# Reviewing a nanobody against a thioredoxin-like fold protein

The site on this thioredoxin-like fold domain-containing protein from Alphaproteobacteria poses a problem of mixed chemistry. Much of it is a helical surface crowded with acidic and basic side chains, with a few hydrophobic residues and a short loop alongside. A binder has to cover the nonpolar surface while leaving each charge either paired or in water.

Target sequence: MKLNISKFLIICIFFIFSKHEIVKAKTDEEIFLGNKDAKIIVIEYASMTCSHCANFHKEVYPKIKENYIDTNKIKFIFRDFPLDKQALFGSVLAKCAPKEKYFDFVKLILNTQKKWIASDNTFQDKLKNIGKLAGLNENKINTCFKDEQIVDNILKSRSDAEKKYNITSTPSLIINEKKYSAMSYETFEKIIESLIN

Starting nanobody (VHH) sequence: QVQLVETGGGLVQPGGSLRLSCAASGFTVDIFLNGWARQVPGKGLEWVSRIFISGSTDYQDSVKGRFTISRDNAKSTVYLQMNSLKPEDTAVYYCAKLVILGDRIRPLWGQGTQVTVSS

This is the structural model for those sequences.
Amino acid sequence: MKLNISKFLIICIFFIFSKHEIVKAKTDEEIFLGNKDAKIIVIEYASMTCSHCANFHKEVYPKIKENYIDTNKIKFIFRDFPLDKQALFGSVLAKCAPKEKYFDFVKLILNTQKKWIASDNTFQDKLKNIGKLAGLNENKINTCFKDEQIVDNILKSRSDAEKKYNITSTPSLIINEKKYSAMSYETFEKIIESLIN
Amino acid sequence: QVQLVETGGGLVQPGGSLRLSCAASGFTVDIFLNGWARQVPGKGLEWVSRIFISGSTDYQDSVKGRFTISRDNAKSTVYLQMNSLKPEDTAVYYCAKLVILGDRIRPLWGQGTQVTVSS
Repeated sequence: MKLNISKFLIICIFFIFSKHEIVKAKTDEEIFLGNKDAKIIVIEYASMTCSHCANFHKEVYPKIKENYIDTNKIKFIFRDFPLDKQALFGSVLAKCAPKEKYFDFVKLILNTQKKWIASDNTFQDKLKNIGKLAGLNENKINTCFKDEQIVDNILKSRSDAEKKYNITSTPSLIINEKKYSAMSYETFEKIIESLIN
Repeated sequence: QVQLVETGGGLVQPGGSLRLSCAASGFTVDIFLNGWARQVPGKGLEWVSRIFISGSTDYQDSVKGRFTISRDNAKSTVYLQMNSLKPEDTAVYYCAKLVILGDRIRPLWGQGTQVTVSS
């Protein structure tokens, strides 16, 4: 039985289209740092207005990054747990960044809380200014702040965390499915080293 | 104080239908998320369905195709249409919402309504 050229050509076109569909599906994966296949998975649940979250990212996270993320010993995931409306907008700004800059924006927004958190409605303009100084286009920021799909994803993150881990405060760390509160680097190191060994 | 009031529970035969309603009363609040959870006897609390601010929905695998969540934003009301009910759907069903109260995003829960599927 001989395949004609017409049938062979159709099969080749089908594989090309299937390849393009697979590439599109990969763009929906959750953003992570470190080793995708690490046995140790660390998830931080945080609110952009939480002062303890800012302190964790100032005093603890840089050592976690240097010793465990950059050395491919862990998989690290940041997830939103907005405690208030301002935190929701902070999370939207971080999601507005390119994927490769996401964690840099999370750090920036947490480390600049005193510059953008306000007792009135000016916090949105202050957040936009932070985003612009970090290289985002103002029109893109304005579009992101109105994007209900971004808001849905952030609210889904909080709702899932409440269901799965009974998280009620921030920061919360999930290390291999066990919930922890904020901790020193030394405590984090002891926990991770016990899981490696 | 905002209260969530569930209605529409009761006793139904296998294969039957019920429609749950949940209304917010007391104050008008901004609602970010509406959902239904259930407490199955001998199991923990589990999400059943959610409807997000965009109108997107999700469902627990065991209820997909049988249950439909919907909302009426003007009435601050969420509904759960439950079709083709099975004995394993027997539970206390809770309405849940994420709302803004002041500047805080807070979960609200109803008192629950009993759904019993039994012949």

All structures and binding outcomes here are computed rather than measured. Residues are numbered sequentially along each chain, not by an antibody scheme, and every mutation is in the binder.

## 1. F32L

On this prediction, F32L in CDR1 would make binding much stronger. Phenylalanine rests against target L88 and L155, whereas leucine keeps only L155. The smaller aliphatic side chain may fit this hydrophobic patch more comfortably, though the contacts alone do not explain the gain. This candidate becomes the running best.

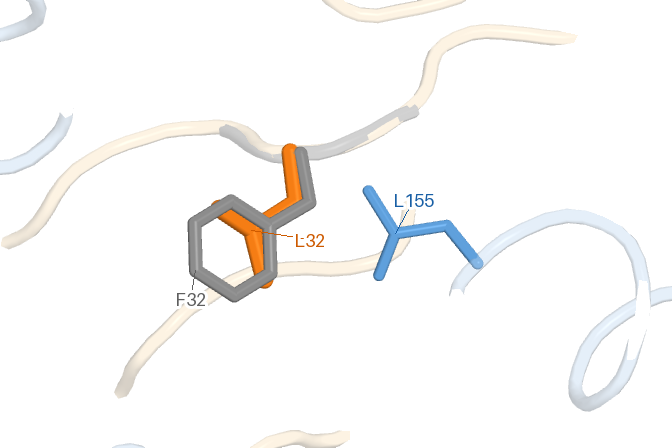
F32L beside target L155, with the old binder laid onto the new pose, the old side chain gray, the new one orange and target residues blue. Only one of the repeated predictions is pictured each time, with dashes for its possible hydrogen bonds; some don't hold up in repeat predictions, and the text doesn't count them.

## 2. I105W

In simulations of the complex, the CDR3 variant I105W is predicted to bind far less favorably than the running best. Isoleucine nestles among target P82, L83, D84 and R158, and its backbone hydrogen-bonds to L83 and R158. With tryptophan the binder cannot be placed reliably, which suggests that the indole is too bulky for this niche.

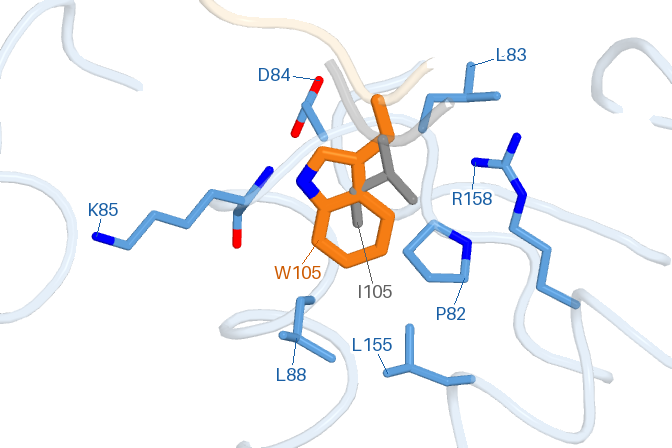
I105W among target P82, L83, D84, K85, L88, L155 and R158.

## 3. F52N

The computed verdict on F52N in CDR2 is greatly reduced binding. The ring lies against target D152 and K156, while asparagine reaches only D152. The pose also shifts, separating binder R50 from its hydrogen-bond partner, target S159, and binder L98 from target R158. A broad nonpolar face against the lysine's carbon chain probably helps seat the binder.

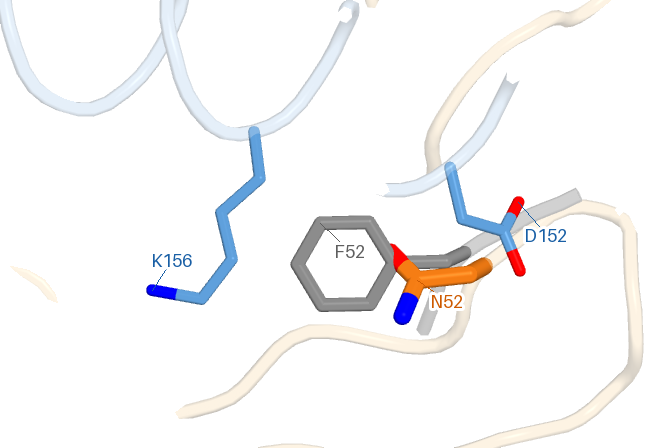
F52N beside target D152 and K156.

## 4. D30T

D30T in CDR1 is predicted to make binding stronger. Neither residue holds a steady contact with the target, although binder framework residue L45 now leans on target K163. Removing a negative charge may help indirectly, but the contacts give no clear cause. The running best now carries F32L and D30T.

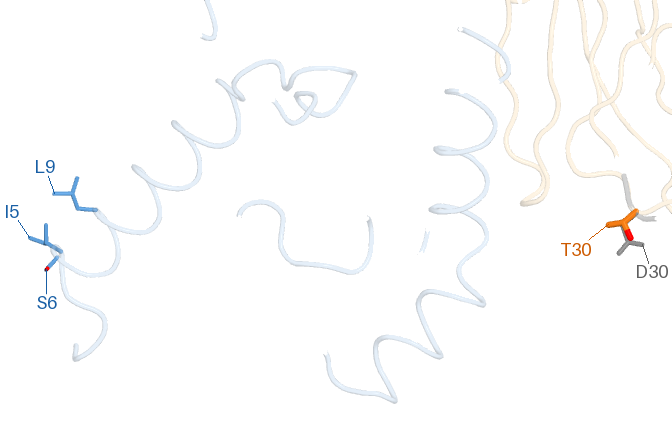
D30T with target I5, S6 and L9.

## 5. R50Q

In the modelled complex, the CDR2 variant R50Q is expected to bind less favorably than the running best. Arginine forms a salt bridge with target D160 and a hydrogen bond to S159, despite the nearby positive charge of target K156. Glutamine keeps only the hydrogen bond. The binder shifts, its L45 leaves target K163, and its D58 pairs with target K156, apparently without making up for the lost bridge.

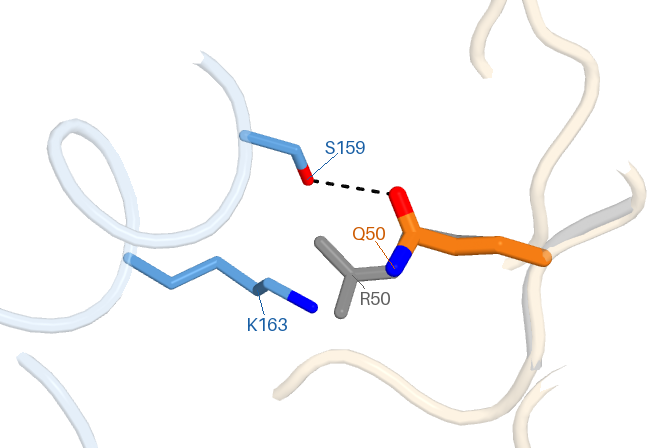
R50Q beside target S159 and K163, with the old binder laid onto the new pose.

## 6. R50L

The predicted verdict on R50L is sharply reduced binding. Leucine only grazes target S159 and K163, supplying neither the salt bridge nor the hydrogen bond. Binder D58 again gains target K156 as binder L45 loses target K163. A hydrocarbon seems poorly suited to this polar stretch of helix.

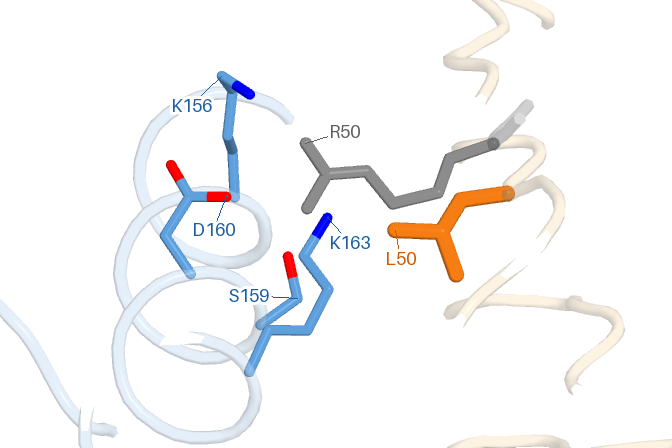
R50L among target K156, S159, D160 and K163.

## 7. S54N

On this prediction, S54N in CDR2 would leave binding about the same. Serine touches target E148 and hydrogen-bonds to D152 through both side chain and backbone. Asparagine keeps the backbone bond and directs its side chain to target Q149, plausibly an even trade. Binder L45 loses target K163 here too, so that contact appears dispensable. The running best keeps serine.

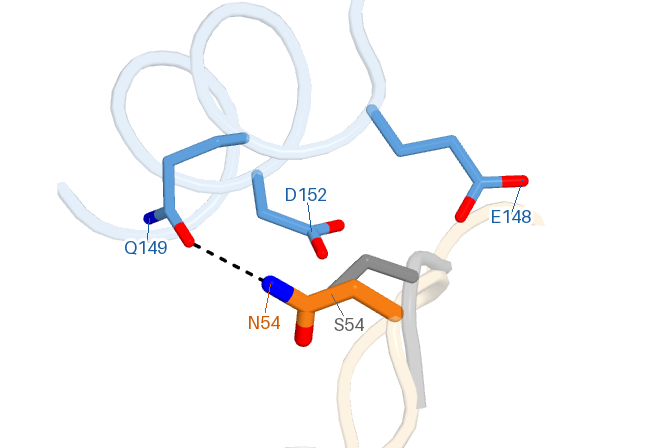
S54N beside target E148, Q149 and D152.

## 8. R50F and L98I

In simulations, the candidate combining R50F with L98I in CDR3 is predicted to bind far less favorably than the running best. The original arginine bonds to target S159 and D160, and the leucine lies against target R158. No dependable pose emerges for their replacements. Losing the arginine is a likely contributor, but the two effects cannot be separated.

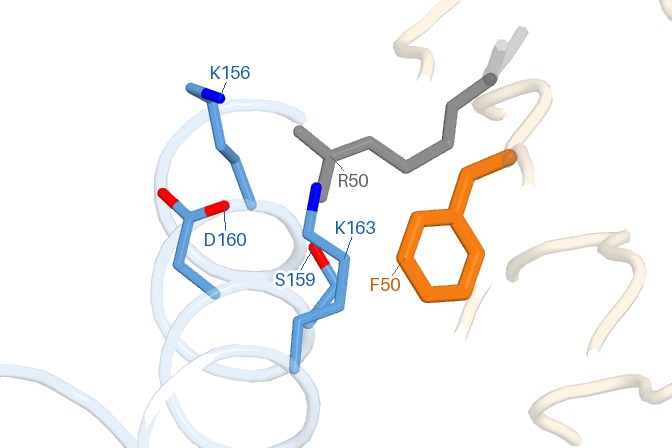
R50F among target K156, S159, D160 and K163.

## 9. F52N on the D30T background

The computed verdict on F52N, now with D30T present, is again greatly reduced binding. Asparagine retains target D152 but gives up K156, and binder L45 comes away from target K163. The same loss in both backgrounds supports a role for the ring's contact with target K156.

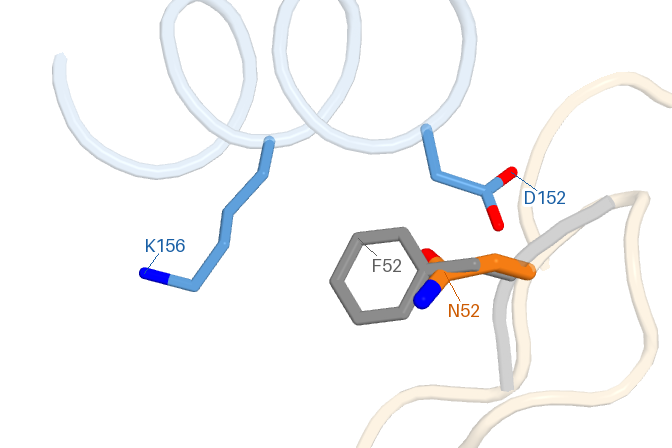
F52N with target D152 and K156.

## 10. I105R

I105R is predicted to make binding much weaker. Where isoleucine fits between the target's P82–D84 loop and R158, arginine yields no trustworthy placement. A long cation may be repelled by target R158. Taken with the tryptophan result, this suggests a niche that prefers a compact, nonpolar occupant.

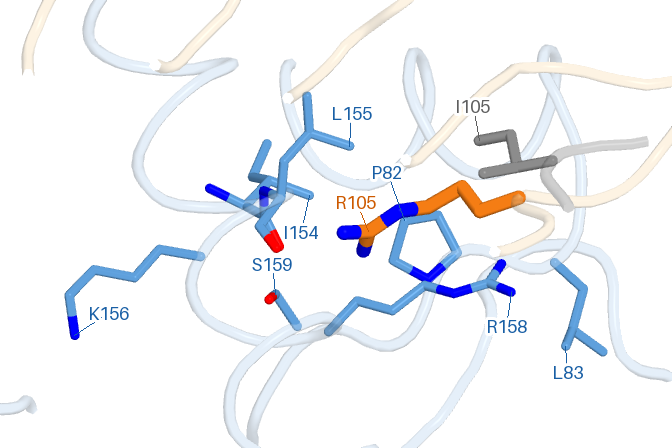
I105R near target P82, L83, L155 and R158, with the variant laid onto the earlier design's pose.

## 11. S56Y

In the modelled complex, the CDR2 variant S56Y is expected to bind about as favorably as the running best. Serine hydrogen-bonds to target D152, which tyrosine merely brushes, and binder L45 loses target K163. The serine's bond may matter little because other CDR2 groups also engage that aspartate. The mutation is not kept.

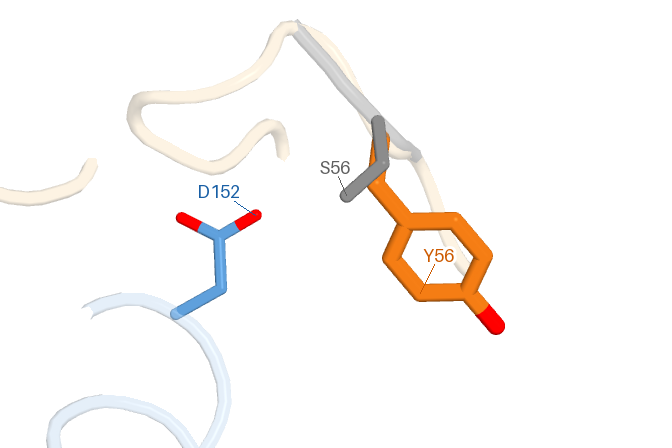
S56Y beside target D152.

## 12. R50H

The predicted verdict on R50H is much reduced binding. Histidine preserves the hydrogen bond to target S159 but, being shorter and mostly neutral, makes no salt bridge with target D160. Binder D58 and L45 change contacts as they do with glutamine. The missing bridge is again the likely cost, though it does not explain why histidine loses more than glutamine.

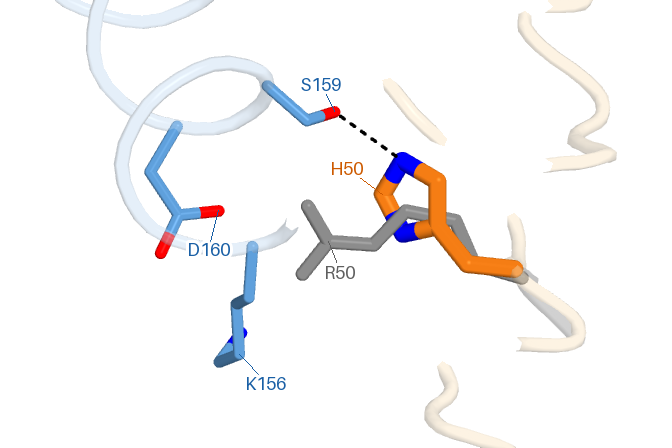
R50H beside target K156, S159 and D160.

## 13. S54A and S56N

On this prediction, S54A with S56N would make little difference to binding. Alanine drops the side-chain bond to target D152, keeps the backbone bond, and sits against target E148 and Q149. Asparagine bonds to target Q149 and D152, while binder F52 gains target L155. Gains and losses may cancel, and neither mutation is carried forward.

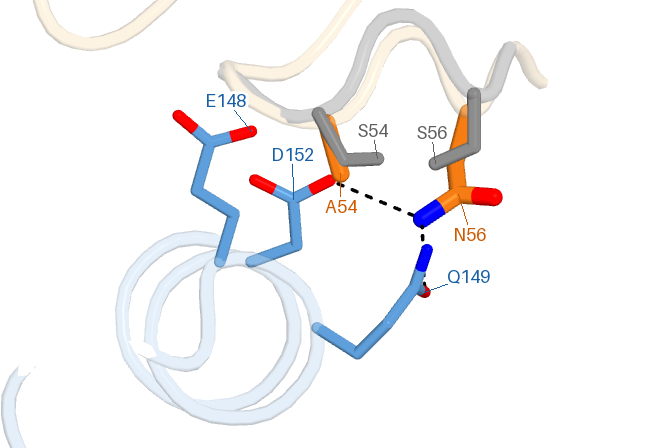
S54A and S56N beside target E148, Q149 and D152.

## 14. P107F

In simulations, the CDR3 variant P107F is predicted to bind less favorably than the running best. Proline makes only glancing contact with target R158 and E162. Phenylalanine presses against target S159 and E162, while binder I105 loses target P82. The ring may cover polar groups without satisfying them, or disturb the loop around I105.

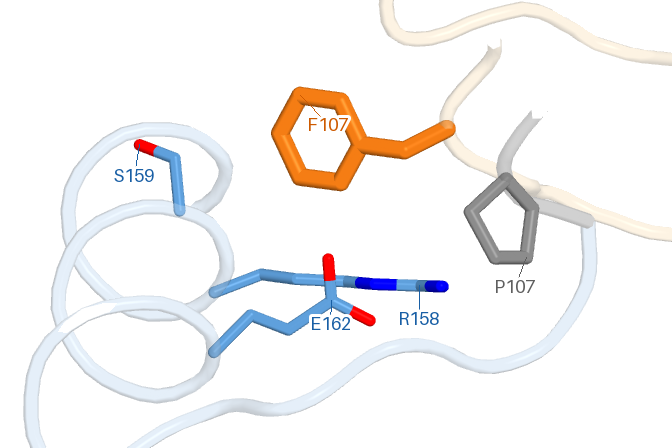
P107F beside target R158, S159 and E162.

## 15. R50G and L98F

The computed verdict on R50G with L98F is greatly reduced binding. Glycine makes no lasting contact in place of arginine's bonds, while phenylalanine extends leucine's footprint from target R158 to S159 and E162. The pose moves, costing binder I105 its packing against target R158 and binder L45 its hold on target K163. Either mutation could contribute, and L98F is untested alone.

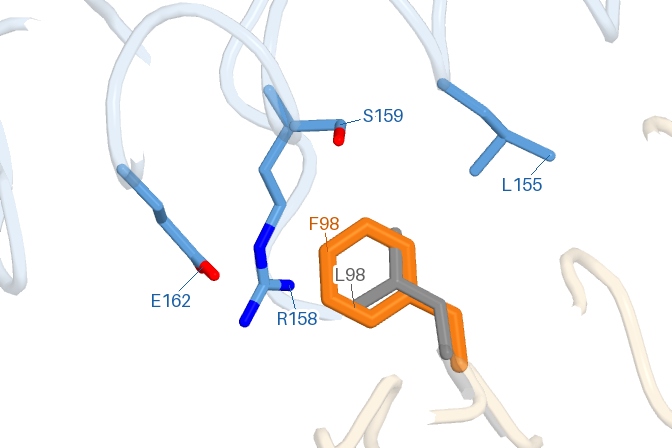
L98F among target L155, R158, S159 and E162.

## 16. I100F and P107R

Together, I100F and P107R in CDR3 are predicted to make binding stronger. Phenylalanine lies against target K85, as isoleucine does. Arginine replaces proline's light touch with a hydrogen bond to target S159, plus packing and a salt bridge with target E162. These polar contacts offer a plausible explanation, but neither mutation is tested alone. Both enter the running best.

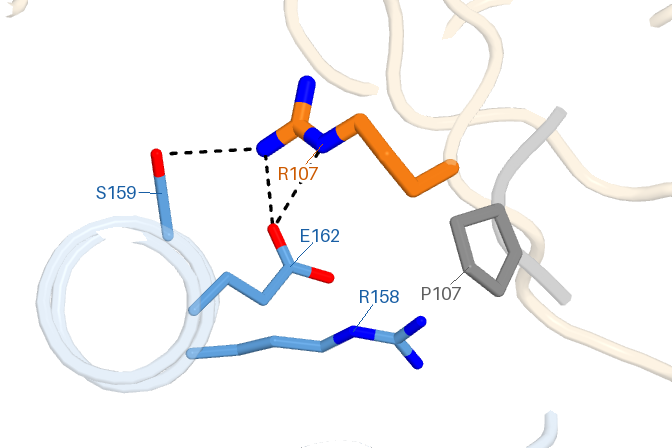
P107R beside target R158, S159 and E162.

## The resulting design

The best candidate overall carries D30T, F32L, I100F and P107R. Its interface is modelled with confidence, and it is predicted to bind far better than the starting nanobody.

Final sequence: QVQLVETGGGLVQPGGSLRLSCAASGFTVTILLNGWARQVPGKGLEWVSRIFISGSTDYQDSVKGRFTISRDNAKSTVYLQMNSLKPEDTAVYYCAKLVFLGDRIRRLWGQGTQVTVSS

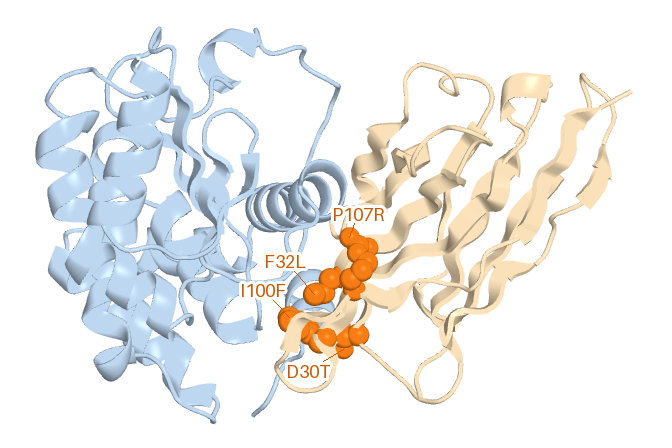
The whole final complex, with the target pale blue, the binder pale orange and the side chains that differ from the start as orange spheres.

## What this target wants from a binder

The predictions favor an interface built on binder R50, F52 and I105. Position 50 calls for a long cation that reaches target D160, position 52 for a ring against target K156, and position 105 for a compact hydrophobe beside the target's P82–D84 loop. Backbone hydrogen bonds accompany them, from CDR2 to target D152 and from CDR3 to target L83 and K85.

Around this core, the predictions prefer leucine to phenylalanine at binder position 32, threonine to aspartate at 30, and F100 together with R107, whose charge pairs with target E162. Positions 54 and 56 tolerate the changes tried, without benefit. The predictions argue against replacing R50, shrinking F52 to a small polar residue, putting a bulky or positively charged side chain at 105, or placing phenylalanine at 107.